# Reading an Antibody Interface on a HEAT Repeat Protein

## The target and its site

The target is a bacterial HEAT repeat domain-containing protein, possibly one domain of a longer chain. HEAT repeats are pairs of helices stacked side by side.

Target sequence: MAARLDWQRLCAVLEDLARRDWLHVDAMVAAYRAVVATVHPALLEERLERSSDPRLRRLALEALKRAVRPKEGWSTELRAKLTAYRSDPSPLVAGAAAYVFLPEG

The binder is an antibody Fv, made of a heavy-chain and a light-chain variable domain. Residues are numbered sequentially along each chain.

Starting binder: VH: QVQLVQSGAEVKKPGASVKVSCKVSGYTDDYYAIHWVRQAPGKGLEWMGGFYVGYDKAIYAQKFQGRVTMTEDTSTDTAYMELSSLRSEDTAVYYCATMMYYGPLPGTEDPWGQGTLVTVSS VL: QSVVTQPPSVSAAPGQKVTISCSGSSSNIGVVIVSWYQQLPGTAPKLLIYDSSQRPSGIPDRFSGSKSGTSATLGITGLQTGDEADYYCGTLDRSKNSEVFGGGTKLTVL

Everything here, structures and outcomes alike, is computed; no assay has tested any of it.

The site mixes helices and loops. Basic residues (R33, R58, K65, R66, R86) sit near acidic D26 and E62, while Y32, W74, Y99 and F101 offer aromatic surface. Each step below mutates the template, the best-ranked design so far. Try guessing each answer before reading it.

## Heavy-chain CDR-H3 and CDR-H2, with light-chain CDR-L2

Q: Step one pairs heavy-chain M100D (CDR-H3) with light-chain S52N (CDR-L2). Neither old residue has a steady target contact. For binding to the target, is this variant an upgrade or a downgrade?

A: A predicted upgrade, so both mutations join the template. D100 sits near the target's E62, a like-charge pairing, and N52 lightly brushes P91 and L92. Contacts from heavy-chain L105 to E62 and P106 to R33 disappear. The contacts don't explain the gain, and the two mutations can't be separated.

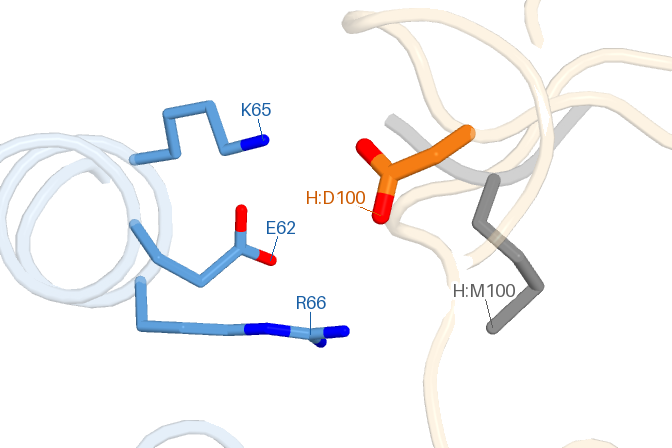
Heavy-chain M100D near target residues E62, K65 and R66, with the old side chain gray, the new one orange and the target's residues blue. Throughout, dashed lines are the polar contacts of just the one model drawn; the text follows the consensus of the predictions, so the two can differ.

Q: Next come heavy-chain Y55H (CDR-H2) and light-chain D51F (CDR-L2). Y55 hydrogen-bonds to the target's W74 and packs against P70, F101 and P103. D51 forms a salt bridge with R58, hydrogen-bonds to Y32 and touches L92. Does the pair leave the binder binding better or worse than the template?

A: Much worse, by prediction, and the template stands. The model can't place this variant reliably, so there are no new contacts to read. Losing the acid that faces R58 may contribute, but the pair hides each mutation's share.

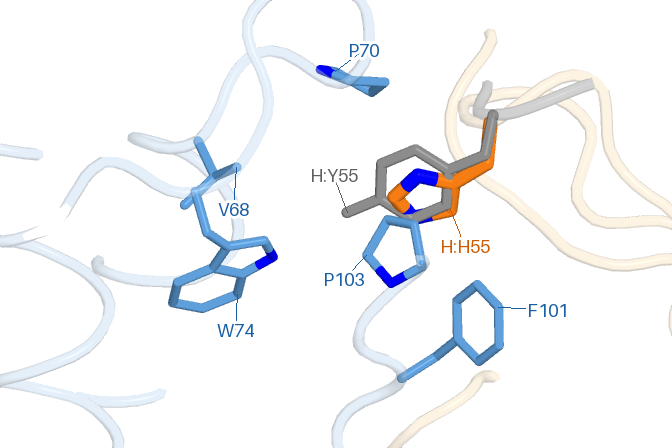
Heavy-chain Y55H laid onto the earlier design's pose, near target residues V68, P70, W74, F101 and P103.

## Light-chain CDR-L1 and heavy-chain CDR-H3

Q: Light-chain I33Q changes CDR-L1. I33 pairs backbone to backbone with the target's G95 and packs on G95, A96 and Y99. Is the I33Q variant predicted to be the better binder here?

A: No, predicted far worse; it is set aside. The binder shifts, Q33 now hydrogen-bonds to the target's S52, and heavy-chain Y52 and Y55 lose packing on F101 and P103. A polar side chain probably suits this nonpolar patch poorly.

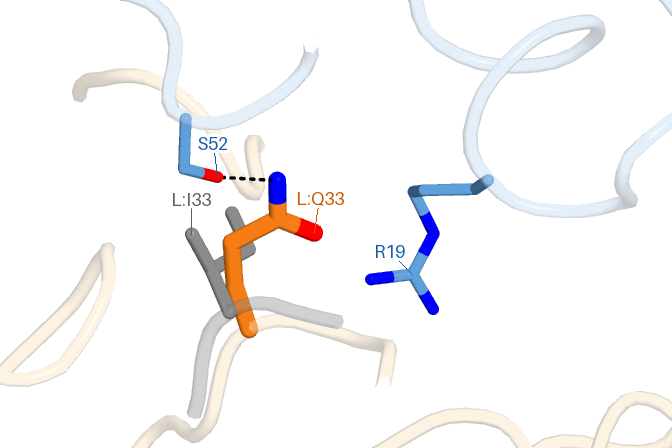
Light-chain I33Q, with the old binder laid onto the new pose, near target residues R19 and S52.

Q: Heavy-chain G103Y (CDR-H3) is combined with light-chain I33V (CDR-L1). G103 only grazes the target's Y99, while I33 has the contacts just described. What's the verdict?

A: Unfavourable, with weaker predicted binding; neither mutation is kept. Y103 packs on V29 and Y32, and heavy-chain Y101 gains contact with Y99. V33 keeps the G95 backbone pairing but loses its packing on Y99. That loss may matter, since valine is smaller, though the contacts don't settle which mutation costs more.

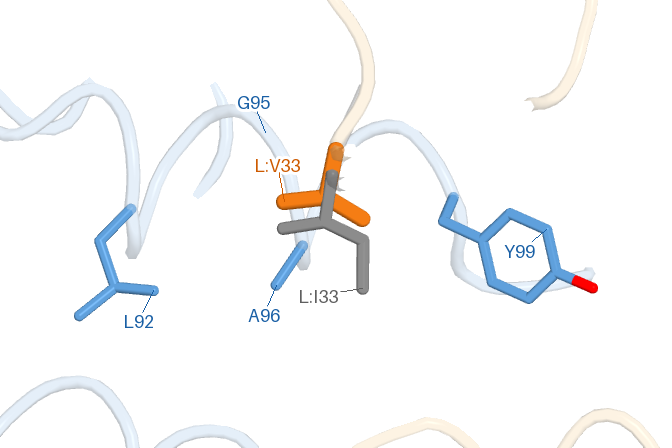
Light-chain I33V near target residues L92, G95, A96 and Y99.

Q: Heavy-chain G103S now tests the same CDR-H3 position alone, replacing a glycine that merely grazes Y99. Upgrade or downgrade?

A: A large predicted downgrade, and the template is unchanged. S103 has no steady target contact, while heavy-chain Y55 gains packing on V68. So small a change in contacts doesn't account for so large a drop.

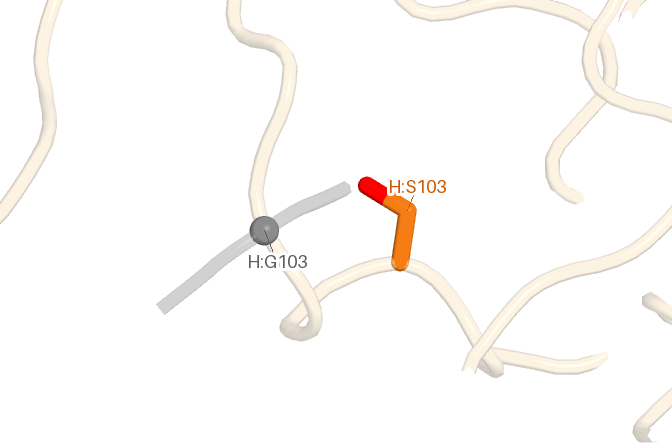
Heavy-chain G103S, with the old binder laid onto the new pose and no target residue close enough to be drawn.

## Light-chain CDR-L3 against Y99

Q: Light-chain E99V changes CDR-L3, where E99 hydrogen-bonds to the target's Y99 and packs on it. Does it leave the binder better or worse than the template?

A: Worse, the model predicts, so E99 stays. V99 makes only slight contact with Y99. Valine's side chain can't hydrogen-bond, which is the likely cost.

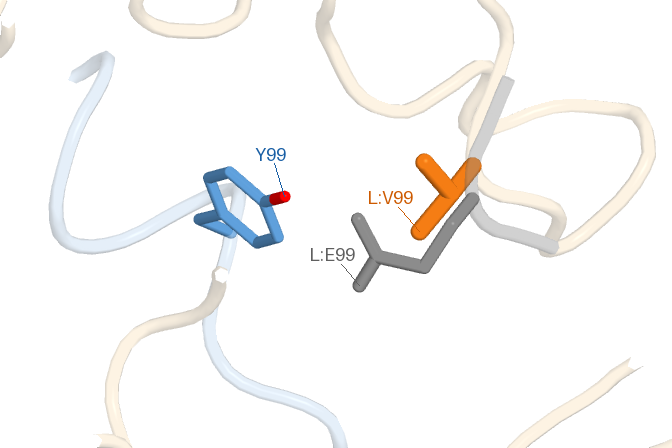
Light-chain E99V near target residue Y99.

Q: Light-chain L92Y sits in the same loop, where L92 also packs on Y99. Is the variant predicted to be the better binder?

A: No, predicted worse, and L92 remains. Y92 still packs on Y99, so the listed contacts don't explain the loss.

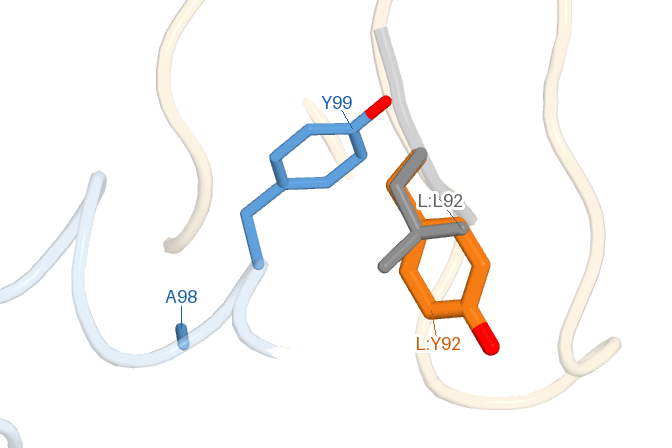
Light-chain L92Y near target residues A98 and Y99.

Q: Light-chain N52Q (CDR-L2) and L92I (CDR-L3) arrive together. N52 lightly touches the target's P91 and L92; L92 of the binder packs on Y99. What's the verdict?

A: Strongly unfavourable in the predictions, and both are dropped. Q52 keeps only a faint touch on P91, and I92 still packs on Y99. The contacts barely change, so neither the size of the drop nor its source is clear.

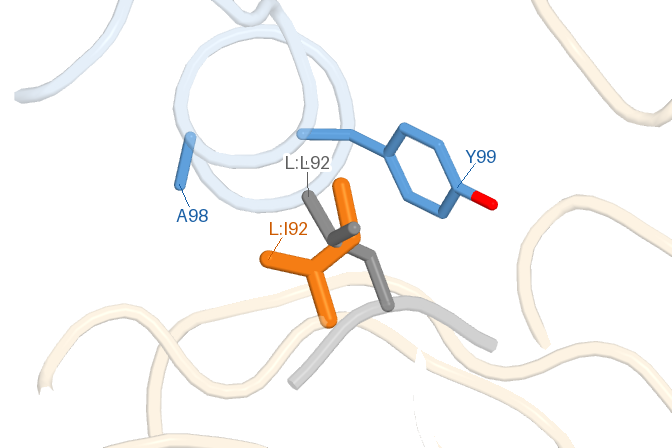
Light-chain L92I near target residues A98 and Y99.

## Heavy-chain CDR-H1 beside R66

Q: Heavy-chain Y31R changes CDR-H1. Y31 packs on the target's R66 and P70. Upgrade or downgrade?

A: An upgrade, by prediction, and R31 joins the template. It keeps the packing on R66 and P70 and adds hydrogen bonds to the backbone of R66 and V68, despite the like charge of R66 nearby. Light-chain S57 also gains a hydrogen bond to D26. The added backbone bonds plausibly outweigh the charge repulsion.

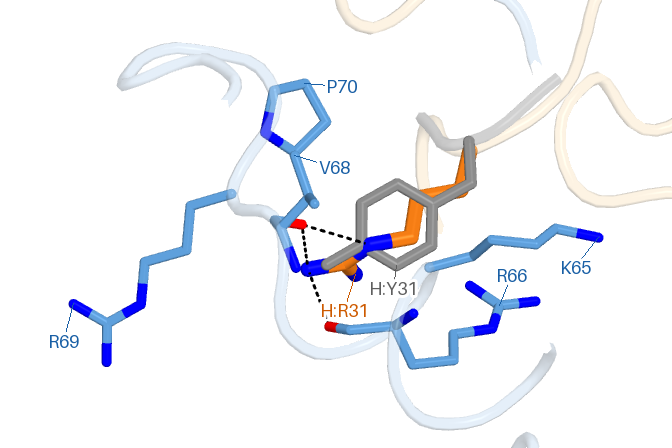
Heavy-chain Y31R near target residues K65, R66, V68, R69 and P70.

## CDR-H3 and the light-chain loops

Q: Heavy-chain Y102P changes CDR-H3. Y102 packs on the target's K65, and its backbone hydrogen-bonds to K65. Will binding be better or worse than the template's?

A: Far worse, as modelled, so Y102 stays. P102 has no steady target contact. Light-chain Y50 and D51 lose Y32, and S57 loses D26, while R94 gains a hydrogen bond to the backbone of A98. Proline lacks tyrosine's large aromatic ring, which probably costs the K65 packing.

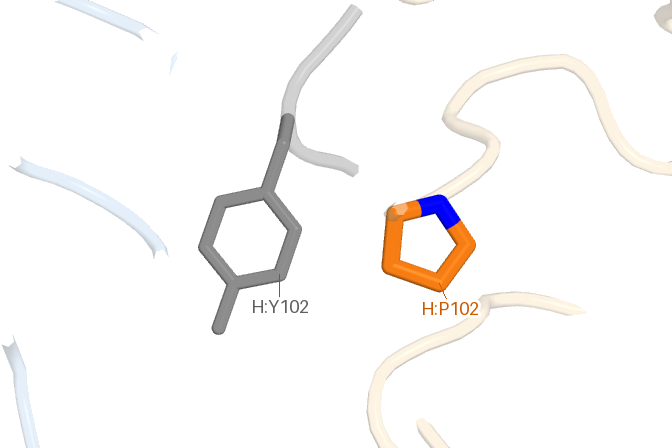
Heavy-chain Y102P, with the old binder laid onto the new pose and no target residue close enough to be drawn.

Q: Light-chain D51I returns to CDR-L2, where D51 bridges to the target's R58, hydrogen-bonds to Y32 and packs on L92. Is this the better predicted binder?

A: No, it is predicted to be far worse, and D51 is retained. The variant has no reliable placement. Isoleucine carries no charge to pair with R58, a likely reason for the loss.

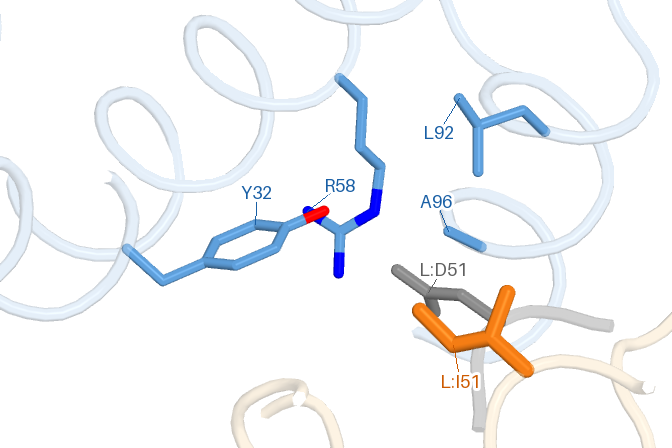
Light-chain D51I near target residues Y32, R58, L92 and A96.

Q: Light-chain L92D puts an acid in CDR-L3, where L92 packs on Y99. What's the verdict?

A: Unfavourable by a wide predicted margin; the template holds. D92 still packs on Y99, but light-chain S57 loses its hydrogen bond to D26. A charged side chain is probably a poor substitute for a nonpolar one against this aromatic ring.

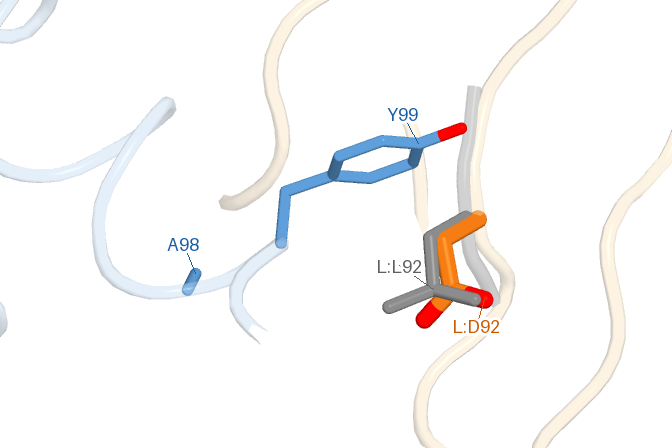
Light-chain L92D near target residues A98 and Y99.

## CDR-H1 and CDR-H3 together, then CDR-H1 alone

Q: Heavy-chain R31F (CDR-H1) is joined by P106V (CDR-H3). R31 bonds to the backbone of R66 and V68 and packs on R66 and P70; P106 packs on Y32. Upgrade or downgrade?

A: A steep predicted downgrade, and both are rejected. F31 packs only on P70, and V106 has no steady contact. Heavy-chain Y55 loses F101, and K57 loses its hydrogen bond to the backbone of P103. Phenylalanine can't replace arginine's hydrogen bonds, but the pair doesn't show how the cost divides.

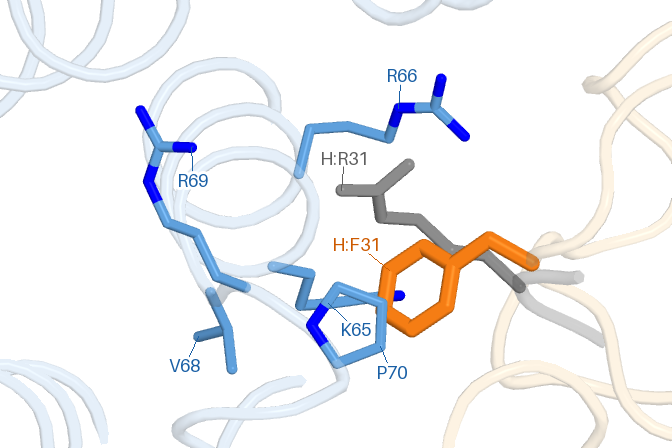
Heavy-chain R31F, from the paired variant, near target residues K65, R66, V68, R69 and P70.

Q: Heavy-chain R31F is now tried alone, against the same R31 contacts. Better or worse than the template?

A: Worse, in the model's ranking, though the drop is less severe than for the pair. R31 stays. The pose shifts and F31 barely meets P70. Y55 gains W74 packing but loses P70 and F101, and K57 again loses P103. The missing side-chain hydrogen bonds are a likely cause.

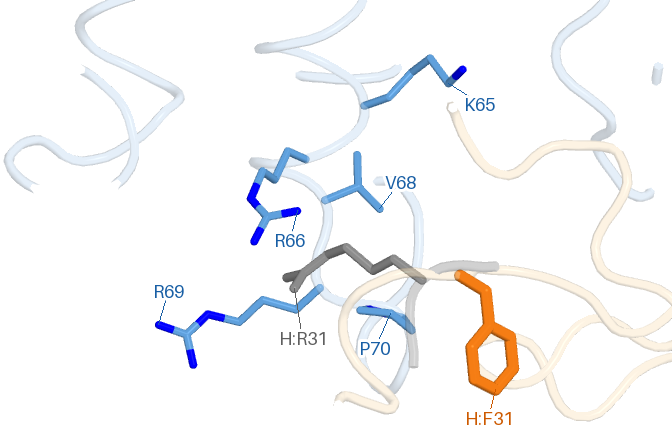
Heavy-chain R31F, as a single mutation, near target residues K65, R66, V68, R69 and P70.

## CDR-H2 and the remaining light-chain contacts

Q: Heavy-chain Y55P (CDR-H2) is paired with light-chain R94I (CDR-L3). Y55 hydrogen-bonds to W74 and packs on P70, F101 and P103; R94 lies near like-charged R86. Is this the better predicted binder?

A: No, predicted worse, so neither is kept. P55 has slight contact with P70, P103 and E104, I94 grazes A98, and K57 loses its bond to P103. Losing tyrosine's aromatic, hydrogen-bonding side chain may explain much of this, though R94I can't be ruled out.

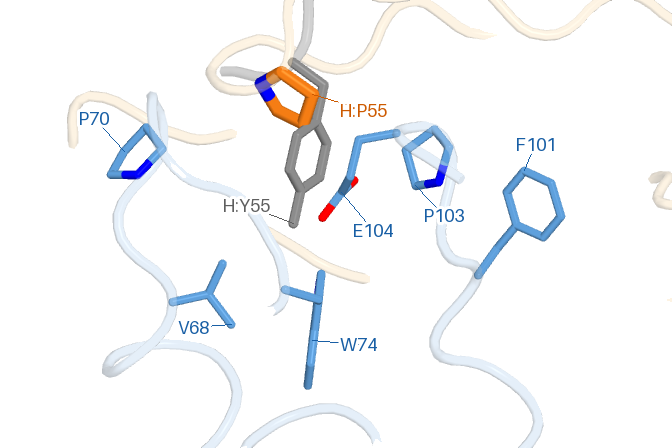
Heavy-chain Y55P near target residues V68, P70, W74, F101, P103 and E104.

Q: Light-chain V32W changes CDR-L1, where V32 packs on Y99. What's the verdict?

A: Unfavourable, with much weaker predicted binding, and V32 stays. No dependable placement emerges. Tryptophan is far larger than valine and may simply not fit.

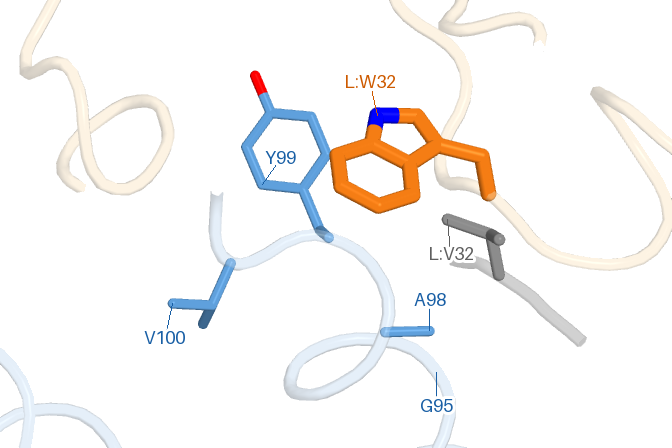
Light-chain V32W near target residues G95, A98, Y99 and V100.

## The best design and what the site wants

The overall best design carries heavy-chain Y31R and M100D with light-chain S52N. It is predicted to bind far better than the start.

Final binder: VH: QVQLVQSGAEVKKPGASVKVSCKVSGYTDDRYAIHWVRQAPGKGLEWMGGFYVGYDKAIYAQKFQGRVTMTEDTSTDTAYMELSSLRSEDTAVYYCATMDYYGPLPGTEDPWGQGTLVTVSS VL: QSVVTQPPSVSAAPGQKVTISCSGSSSNIGVVIVSWYQQLPGTAPKLLIYDNSQRPSGIPDRFSGSKSGTSATLGITGLQTGDEADYYCGTLDRSKNSEVFGGGTKLTVL

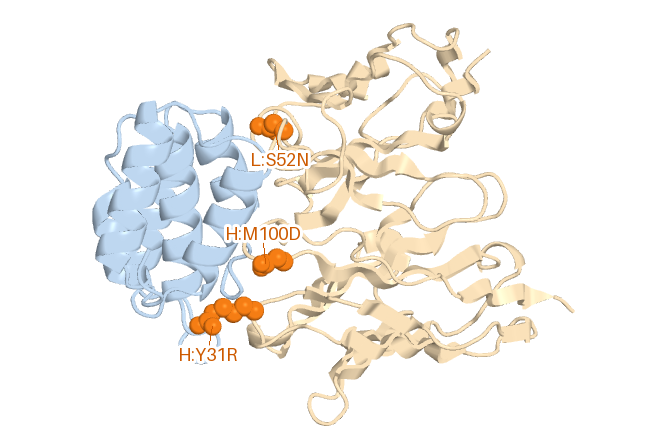
The whole final complex, with the target pale blue, the binder pale orange and the side chains that differ from the start as orange spheres.

The predictions favor a polar, hydrogen-bonding arginine at heavy-chain 31, reaching the backbone of R66 and V68; tyrosine and phenylalanine both rank lower. They favor an acid at light-chain 51 facing R58, and E99 hydrogen-bonding to Y99. Heavy-chain Y102 should stay aromatic beside K65, and Y55 looks valuable near W74 and F101, though both its replacements came with partners.

Around G95 and Y99, light-chain I33 and L92 are best kept nonpolar, and V32 modest in size. Avoid glutamine at 33, aspartate or tyrosine at 92 and tryptophan at 32. Keep glycine at heavy-chain 103, even though its contacts don't show why. The separate value of D100 and N52 remains open, as does that of P106.